User: The target is a helix-turn-helix domain protein from Bacteroidota.

Target sequence: MELTNVEILEAARKRTDKTQADVAKALGISLPTYNRWIKGGNFDDVMLVHADILEELLKVKFSVIHTEKGRGVKITMA

Starting nanobody, numbered sequentially: QVKLEESGGGSVQAGGSLRLSCAASGHISSRNTMGWFRQVPGKEREGVARISRSTGAAWYADSVRDRFTISQDNAKNTVYLQMNSLKLEDTAIYYCTLFQLVRGSTVTTEEVWGQGTQVTVSS

Modelled complex:
């Protein structure tokens, strides 16, 4: 019953009173692009690339984890 | 202030290759992301590839994932976009971008865009 990385990031966004548009602006992308990223199959990779910004903006932490399938990403509340 | 110097654009036949370069200068945080967006006139800008300068993690748009490679040379504050197997639909203006945190009374992001470089793919 663990939340997904998408669910954690979206919860953190709401907790910090940021709109999806606010996050998109901080990442230098359009809102439709942000929505595609949060729905996309490569969500973890695209968010890891922006971890430095997202950690400060949304008060989360990105950790690189090692799984059977190789490198993975875990997002937690900070 | 941060400045971006783009180079490497031009014309090439379909199936060919080009390499874009973007050198950053000025006050650059250790926590930054560089990459490229592209824009076809009349269409929305779209992200092409991005790299975290601190971790080296890279992201690619689905349309370019197996054909383009982003890389960096930390000693020169430079990122490169190797574009292989170019298609007509890759024709666009390519903008180098840099995004970094700025800490002051609040934490915000600084958004820097290059002037853009034309890439034209012909048959």

Model: All structures and changes in binding described here are predicted, not measured.

User: Where does S52Y+W59K stand relative to the starting design?

Model: About level in predicted binding, so the start remains the working design. In CDR2, Y52 keeps serine's contact with target V49, reaches H50 and I53, and hydrogen-bonds to H50 and the L27 backbone. K59 keeps V49 but loses tryptophan's contacts with target W37 and V46. The pose shifts, and binder T33 and R50 lose their hydrogen bonds, so gains and losses may cancel.

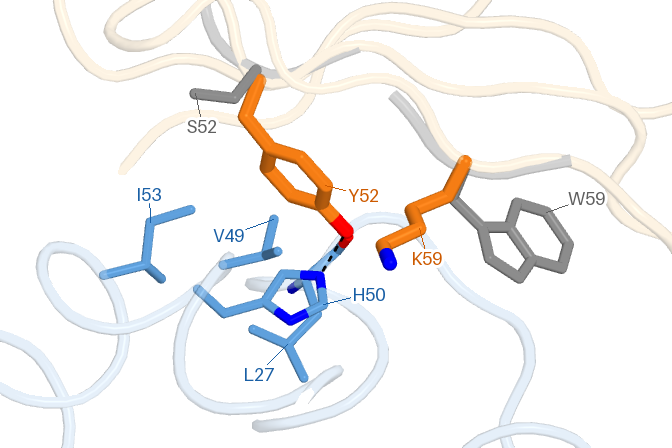
S52Y+W59K near target L27, V49, H50 and I53, with the old binder laid onto the new pose (old side chains gray, new orange, target blue). Here and below, any dashes link polar atoms that lie close in one sampled model; some don't hold up in repeat predictions, and the text doesn't count them.

User: Is T33S+L101Y a gain or a loss for binding?

Model: A predicted loss, with no reliable pose. In the working design, CDR1's T33 hydrogen-bonds to the backbone of target V49, and CDR3's L101 rests against target I53 and E56. Serine keeps the hydroxyl but lacks a methyl, while tyrosine may be too bulky for that helix surface. Either could be responsible.

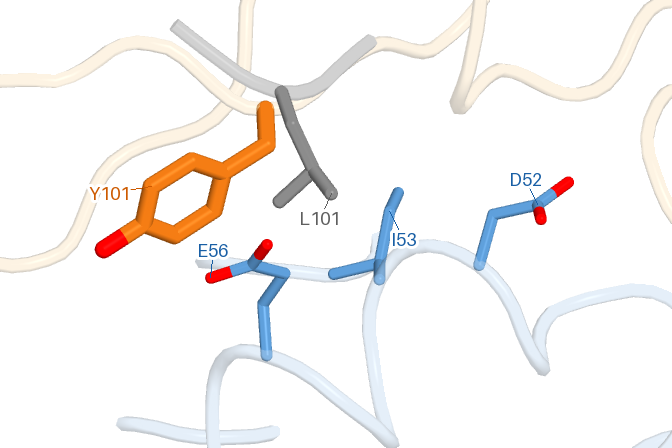
L101Y beside target D52, I53 and E56.

User: Evaluate R50F+L101S: better binder, worse, or equivalent?

Model: Worse, as modelled, and its placement is uncertain. CDR2's R50 normally hydrogen-bonds to target H50 and the L27 backbone, which a phenylalanine side chain cannot do. Serine at 101 also removes much of the nonpolar surface that meets target I53.

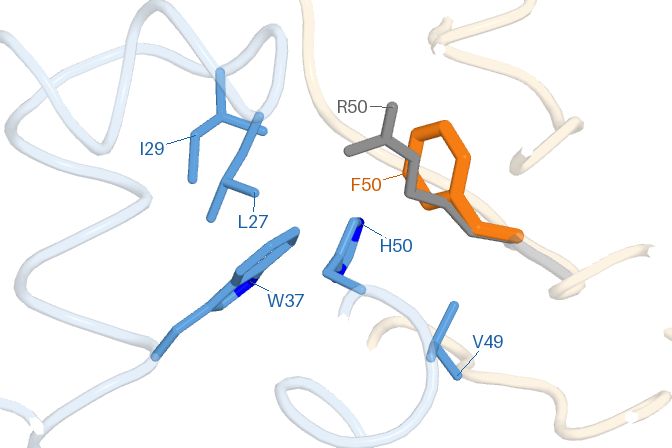
R50F laid onto the earlier pose, near target L27, I29, W37, V49 and H50.

User: Does R31K+F99L improve binding, or is it a liability?

Model: It greatly improves predicted binding and becomes the working design. In CDR1, K31 still touches target D52, though arginine's salt bridges to D52 and E55 are gone. In CDR3, L99 keeps target L27 and exchanges G28 for I53. Leucine may fit those aliphatic side chains better than a flat ring does, but neither mutation is tested alone.

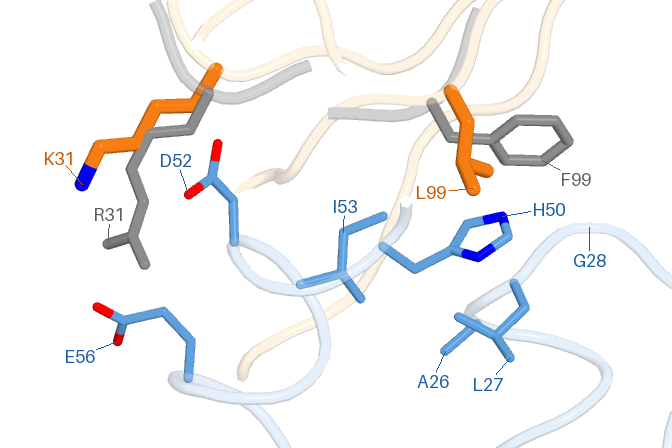
R31K+F99L with target A26, L27, G28, H50, D52, I53 and E56.

User: Where does V107I+E111D stand against the working design?

Model: Far behind in predicted binding, with no dependable pose. Before mutation, V107 only grazes target E56 and L57, and E111 lies against target G28. These light CDR3 contacts do not explain so large a drop from such conservative changes.

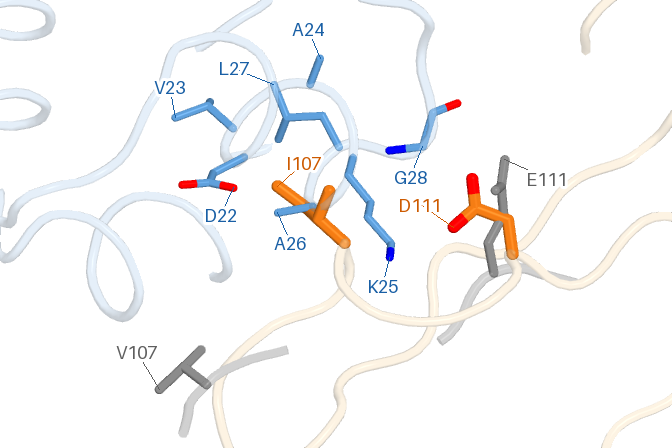
V107I+E111D laid onto the earlier pose, beside target D22 through G28.

User: Is R103K+T109S a gain or a loss?

Model: A large predicted loss, and the binder cannot be placed with confidence. In CDR3, R103 forms a salt bridge with target E56, while T109 hydrogen-bonds to the A26 backbone and contacts A26 and I53. The mutations preserve the charge and the hydroxyl, so arginine's reach or threonine's methyl may matter.

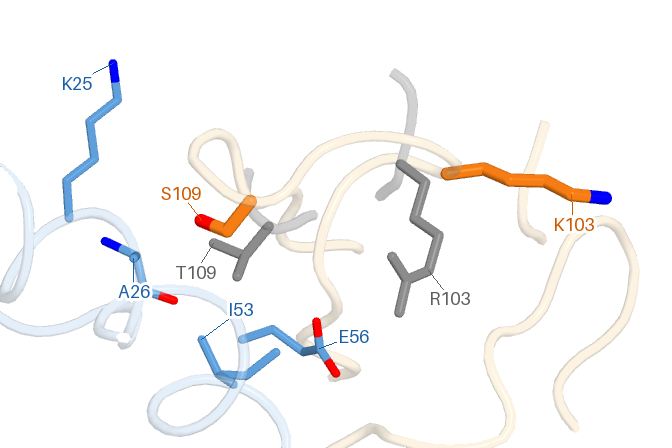
R103K+T109S with target K25, A26, I53 and E56.

User: Evaluate K31Y+A57L: better, worse, or equivalent?

Model: Much worse by prediction, with the pose unresolved. Tyrosine removes the positive charge next to target D52. CDR2's A57 already touches target L48 with only a methyl, so leucine may crowd that spot.

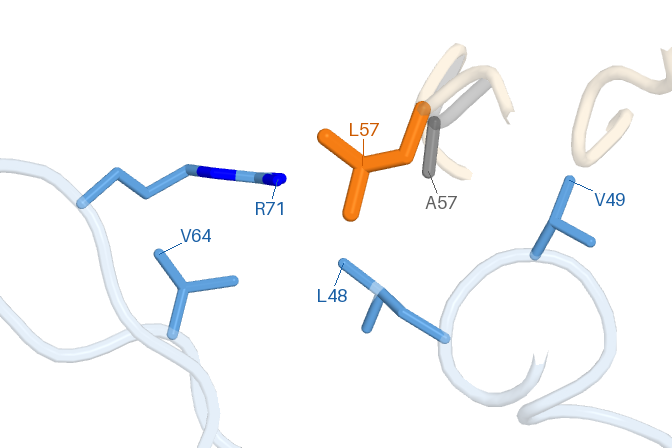
A57L laid onto the earlier pose, near target L48, V49, V64 and R71.

User: Does T33V+R50V help binding, or is it a liability?

Model: It is a severe predicted liability, leaving no trustworthy pose. Valine resembles threonine in shape but has no hydroxyl to offer the backbone of target V49. Nor can it replace R50's hydrogen bonds to target L27 and H50. Nonpolar side chains probably leave these polar groups without partners.

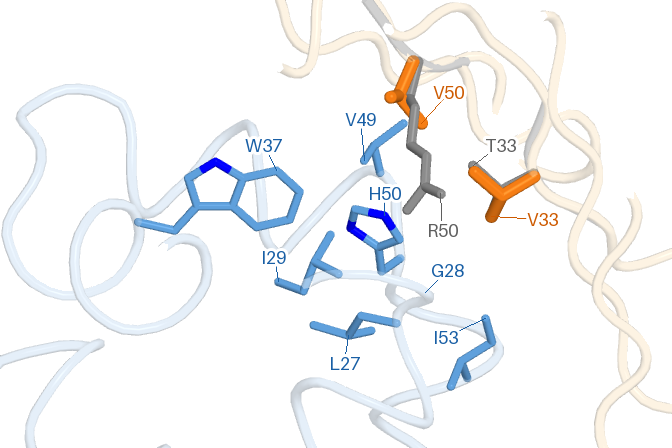
T33V+R50V laid onto the earlier pose, near target L27, G28, I29, W37, V49, H50 and I53.

User: Where does T109S+E111F stand?

Model: Behind the working design in predicted binding. S109 retains the contact and backbone hydrogen bond with target A26 but loses I53, plausibly for want of the methyl. F111 touches target G28 just as glutamate does. Binder R50 gains a hydrogen bond to the G28 backbone and A57 reaches target V49, without rescuing the design.

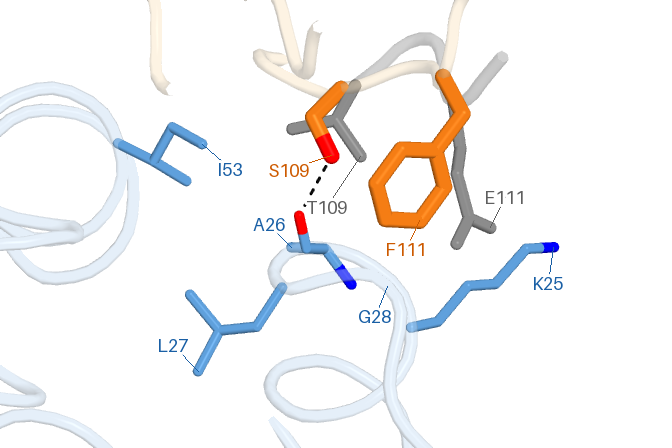
T109S+E111F with target K25, A26, L27, G28 and I53.

User: Is A58V+V102R a gain or a loss?

Model: A predicted gain, and it becomes the working design. CDR2 position 58 only brushes target D45 and V49 with either side chain, and CDR3 position 102 makes no lasting contact before or after. Binder V107 now settles against target E56, so the benefit may come indirectly through loop shape.

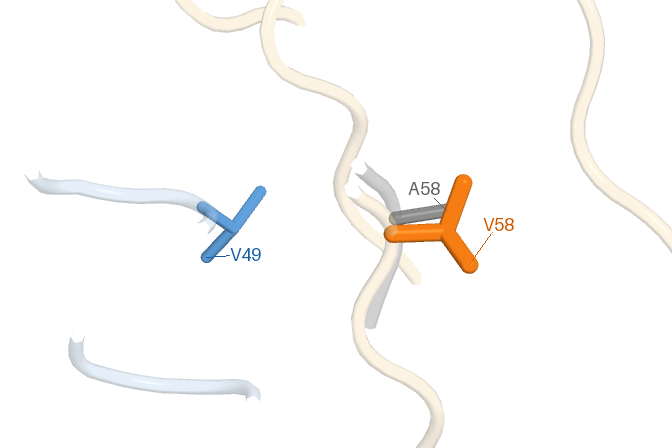
A58V beside target V49.

User: Evaluate R50K+T109N: better, worse, or equivalent?

Model: Far worse, as computed. K50 keeps the hydrogen bonds to target L27 and H50 and adds contact with V49. N109 leaves target A26 and I53 for K25, hydrogen-bonding to its backbone. Binder V107 and E111 lose target E56 and G28, and Y60's backbone loses its hydrogen bond to target N42. A displaced CDR3 is a plausible cause, though lysine may contribute.

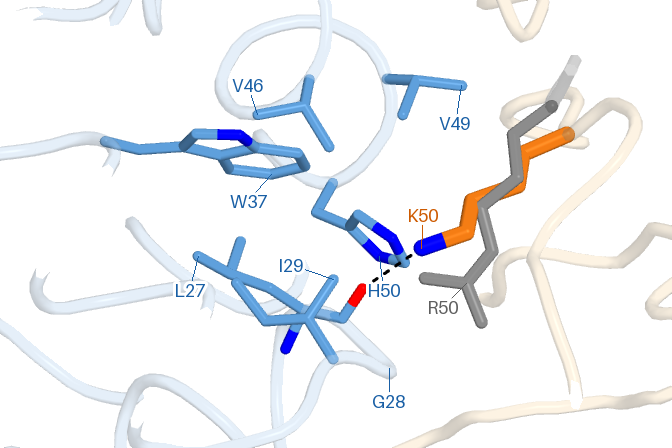
R50K among target L27, G28, I29, W37, V46, V49 and H50.

User: Does N32G+V58T improve binding, or is it a liability?

Model: It improves predicted binding and is carried forward. N32 has no stable target contact, whereas G32 hydrogen-bonds to target D52 through its backbone. Binder T33 gains contact with target H50, although L99 loses I53. T58, like valine, only skims target D45 and V49. Glycine's flexibility may let CDR1 sit closer, but its effect is not isolated.

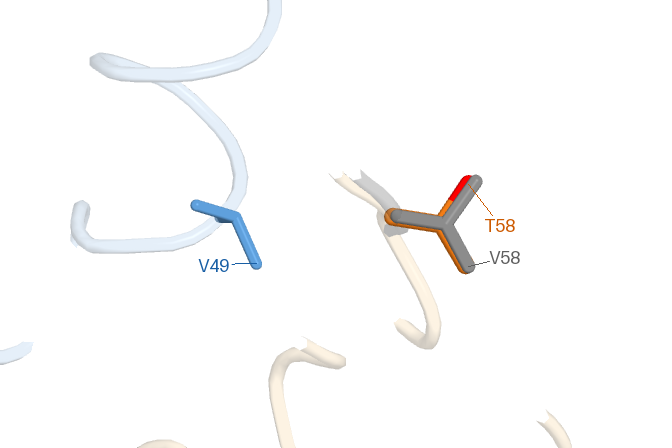
V58T beside target V49.

User: Where does S30Q+I51P stand against the working design?

Model: Far behind, by prediction. Faint contacts from binder S30 to target D52 and from I51 to target V49 disappear. G32 loses its hydrogen bond to D52, and T33 loses target V49 and H50, although L99 regains I53. Proline, which lacks a backbone NH, may distort the start of CDR2 and unsettle neighboring CDR1.

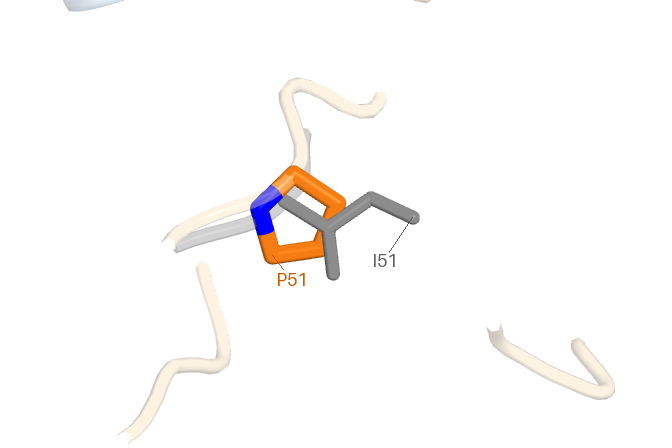
I51P, with the old binder laid onto the new pose and no target residue close enough to draw.

User: Is G32Q+R50Y a gain or a loss?

Model: A heavy predicted loss, with no credible pose. Glutamine may restrict the backbone shape that lets G32 reach target D52. Tyrosine can hydrogen-bond, but its rigid ring probably cannot link target L27 and H50 as flexible R50 does.

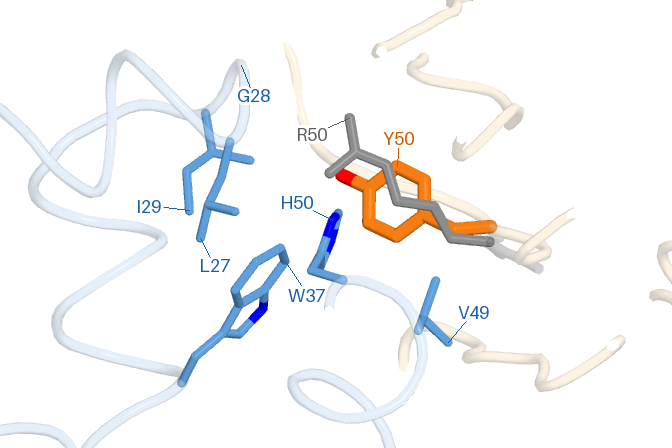
R50Y among target L27, G28, I29, W37, V49 and H50.

User: Evaluate T33I+L99K: better, worse, or equivalent?

Model: Much worse in the predictions, and its placement is unclear. Isoleucine removes the hydroxyl that T33 offers the backbone of target V49 and adds bulk near H50. Lysine brings a charge to where L99 meets nonpolar target L27. Either could disrupt the interface.

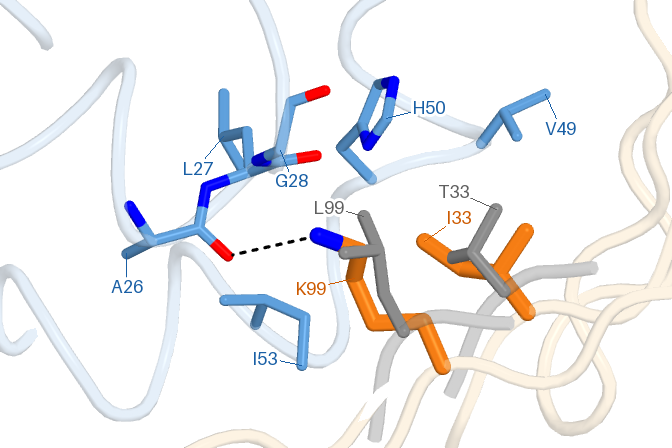
T33I+L99K with target A26, L27, G28, V49, H50 and I53.

User: Does I51F+T58W improve binding, or is it a liability?

Model: It is a predicted liability and is not kept. F51, like isoleucine, scarcely reaches target V49. W58 lies against target R71 and hydrogen-bonds to it through the backbone. Binder R50 gains target V49 and L99 regains I53, but T33 loses H50. The contacts do not clearly explain the decline.

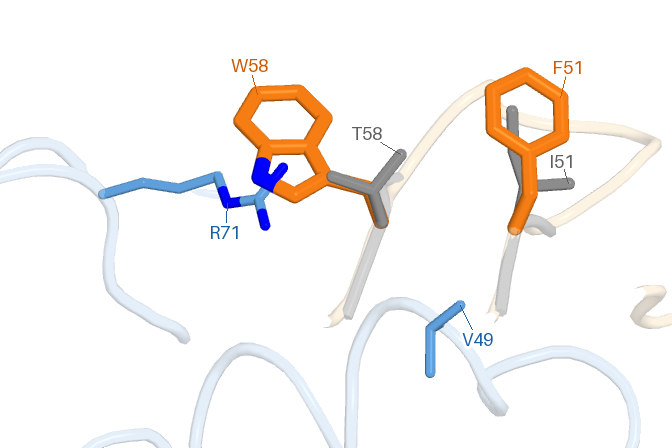
I51F+T58W with target V49 and R71.

User: Which design is best overall?

Model: The one carrying R31K+N32G+A58T+F99L+V102R. It is predicted to bind far better than the start, with a confidently modelled interface.

Final sequence: QVKLEESGGGSVQAGGSLRLSCAASGHISSKGTMGWFRQVPGKEREGVARISRSTGATWYADSVRDRFTISQDNAKNTVYLQMNSLKLEDTAIYYCTLLQLRRGSTVTTEEVWGQGTQVTVSS

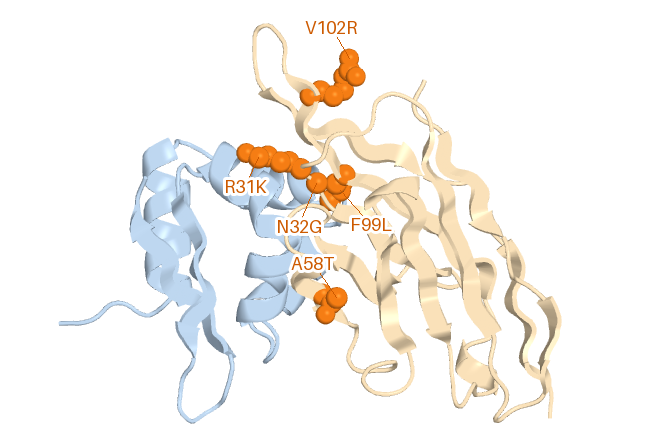
The final complex, with target pale blue, binder pale orange and side chains that differ from the start as orange spheres.

User: What does this target want from a binder?

Model: The predictions favor hydrogen bonds to its backbone, surrounded by close nonpolar contacts, though the paired mutations leave individual preferences inferred. Centrally, they favor threonine at binder 33 for target V49 and H50, and arginine at 50 for L27 and H50. Target D52 suits lysine at 31, glycine's backbone at 32 and serine at 54, while E56 pairs with arginine at 103.

For packing, they favor leucines at 99 and 101 against target L27 and I53, valine at 107 against E56, threonine at 109 against A26, and alanine at 57 against L48. Binder W59 covers target W37, D45, V46 and V49. From the framework, F37 meets target I29, and D62 and R65 hydrogen-bond to N42.

The predictions argue against aromatic or nonpolar residues at 50, losing the hydroxyl at 33, charge at 99, proline at 51 and extra bulk at 57. Even conservative changes at 103, 107, 109 and 111 appear only in designs predicted to bind less well.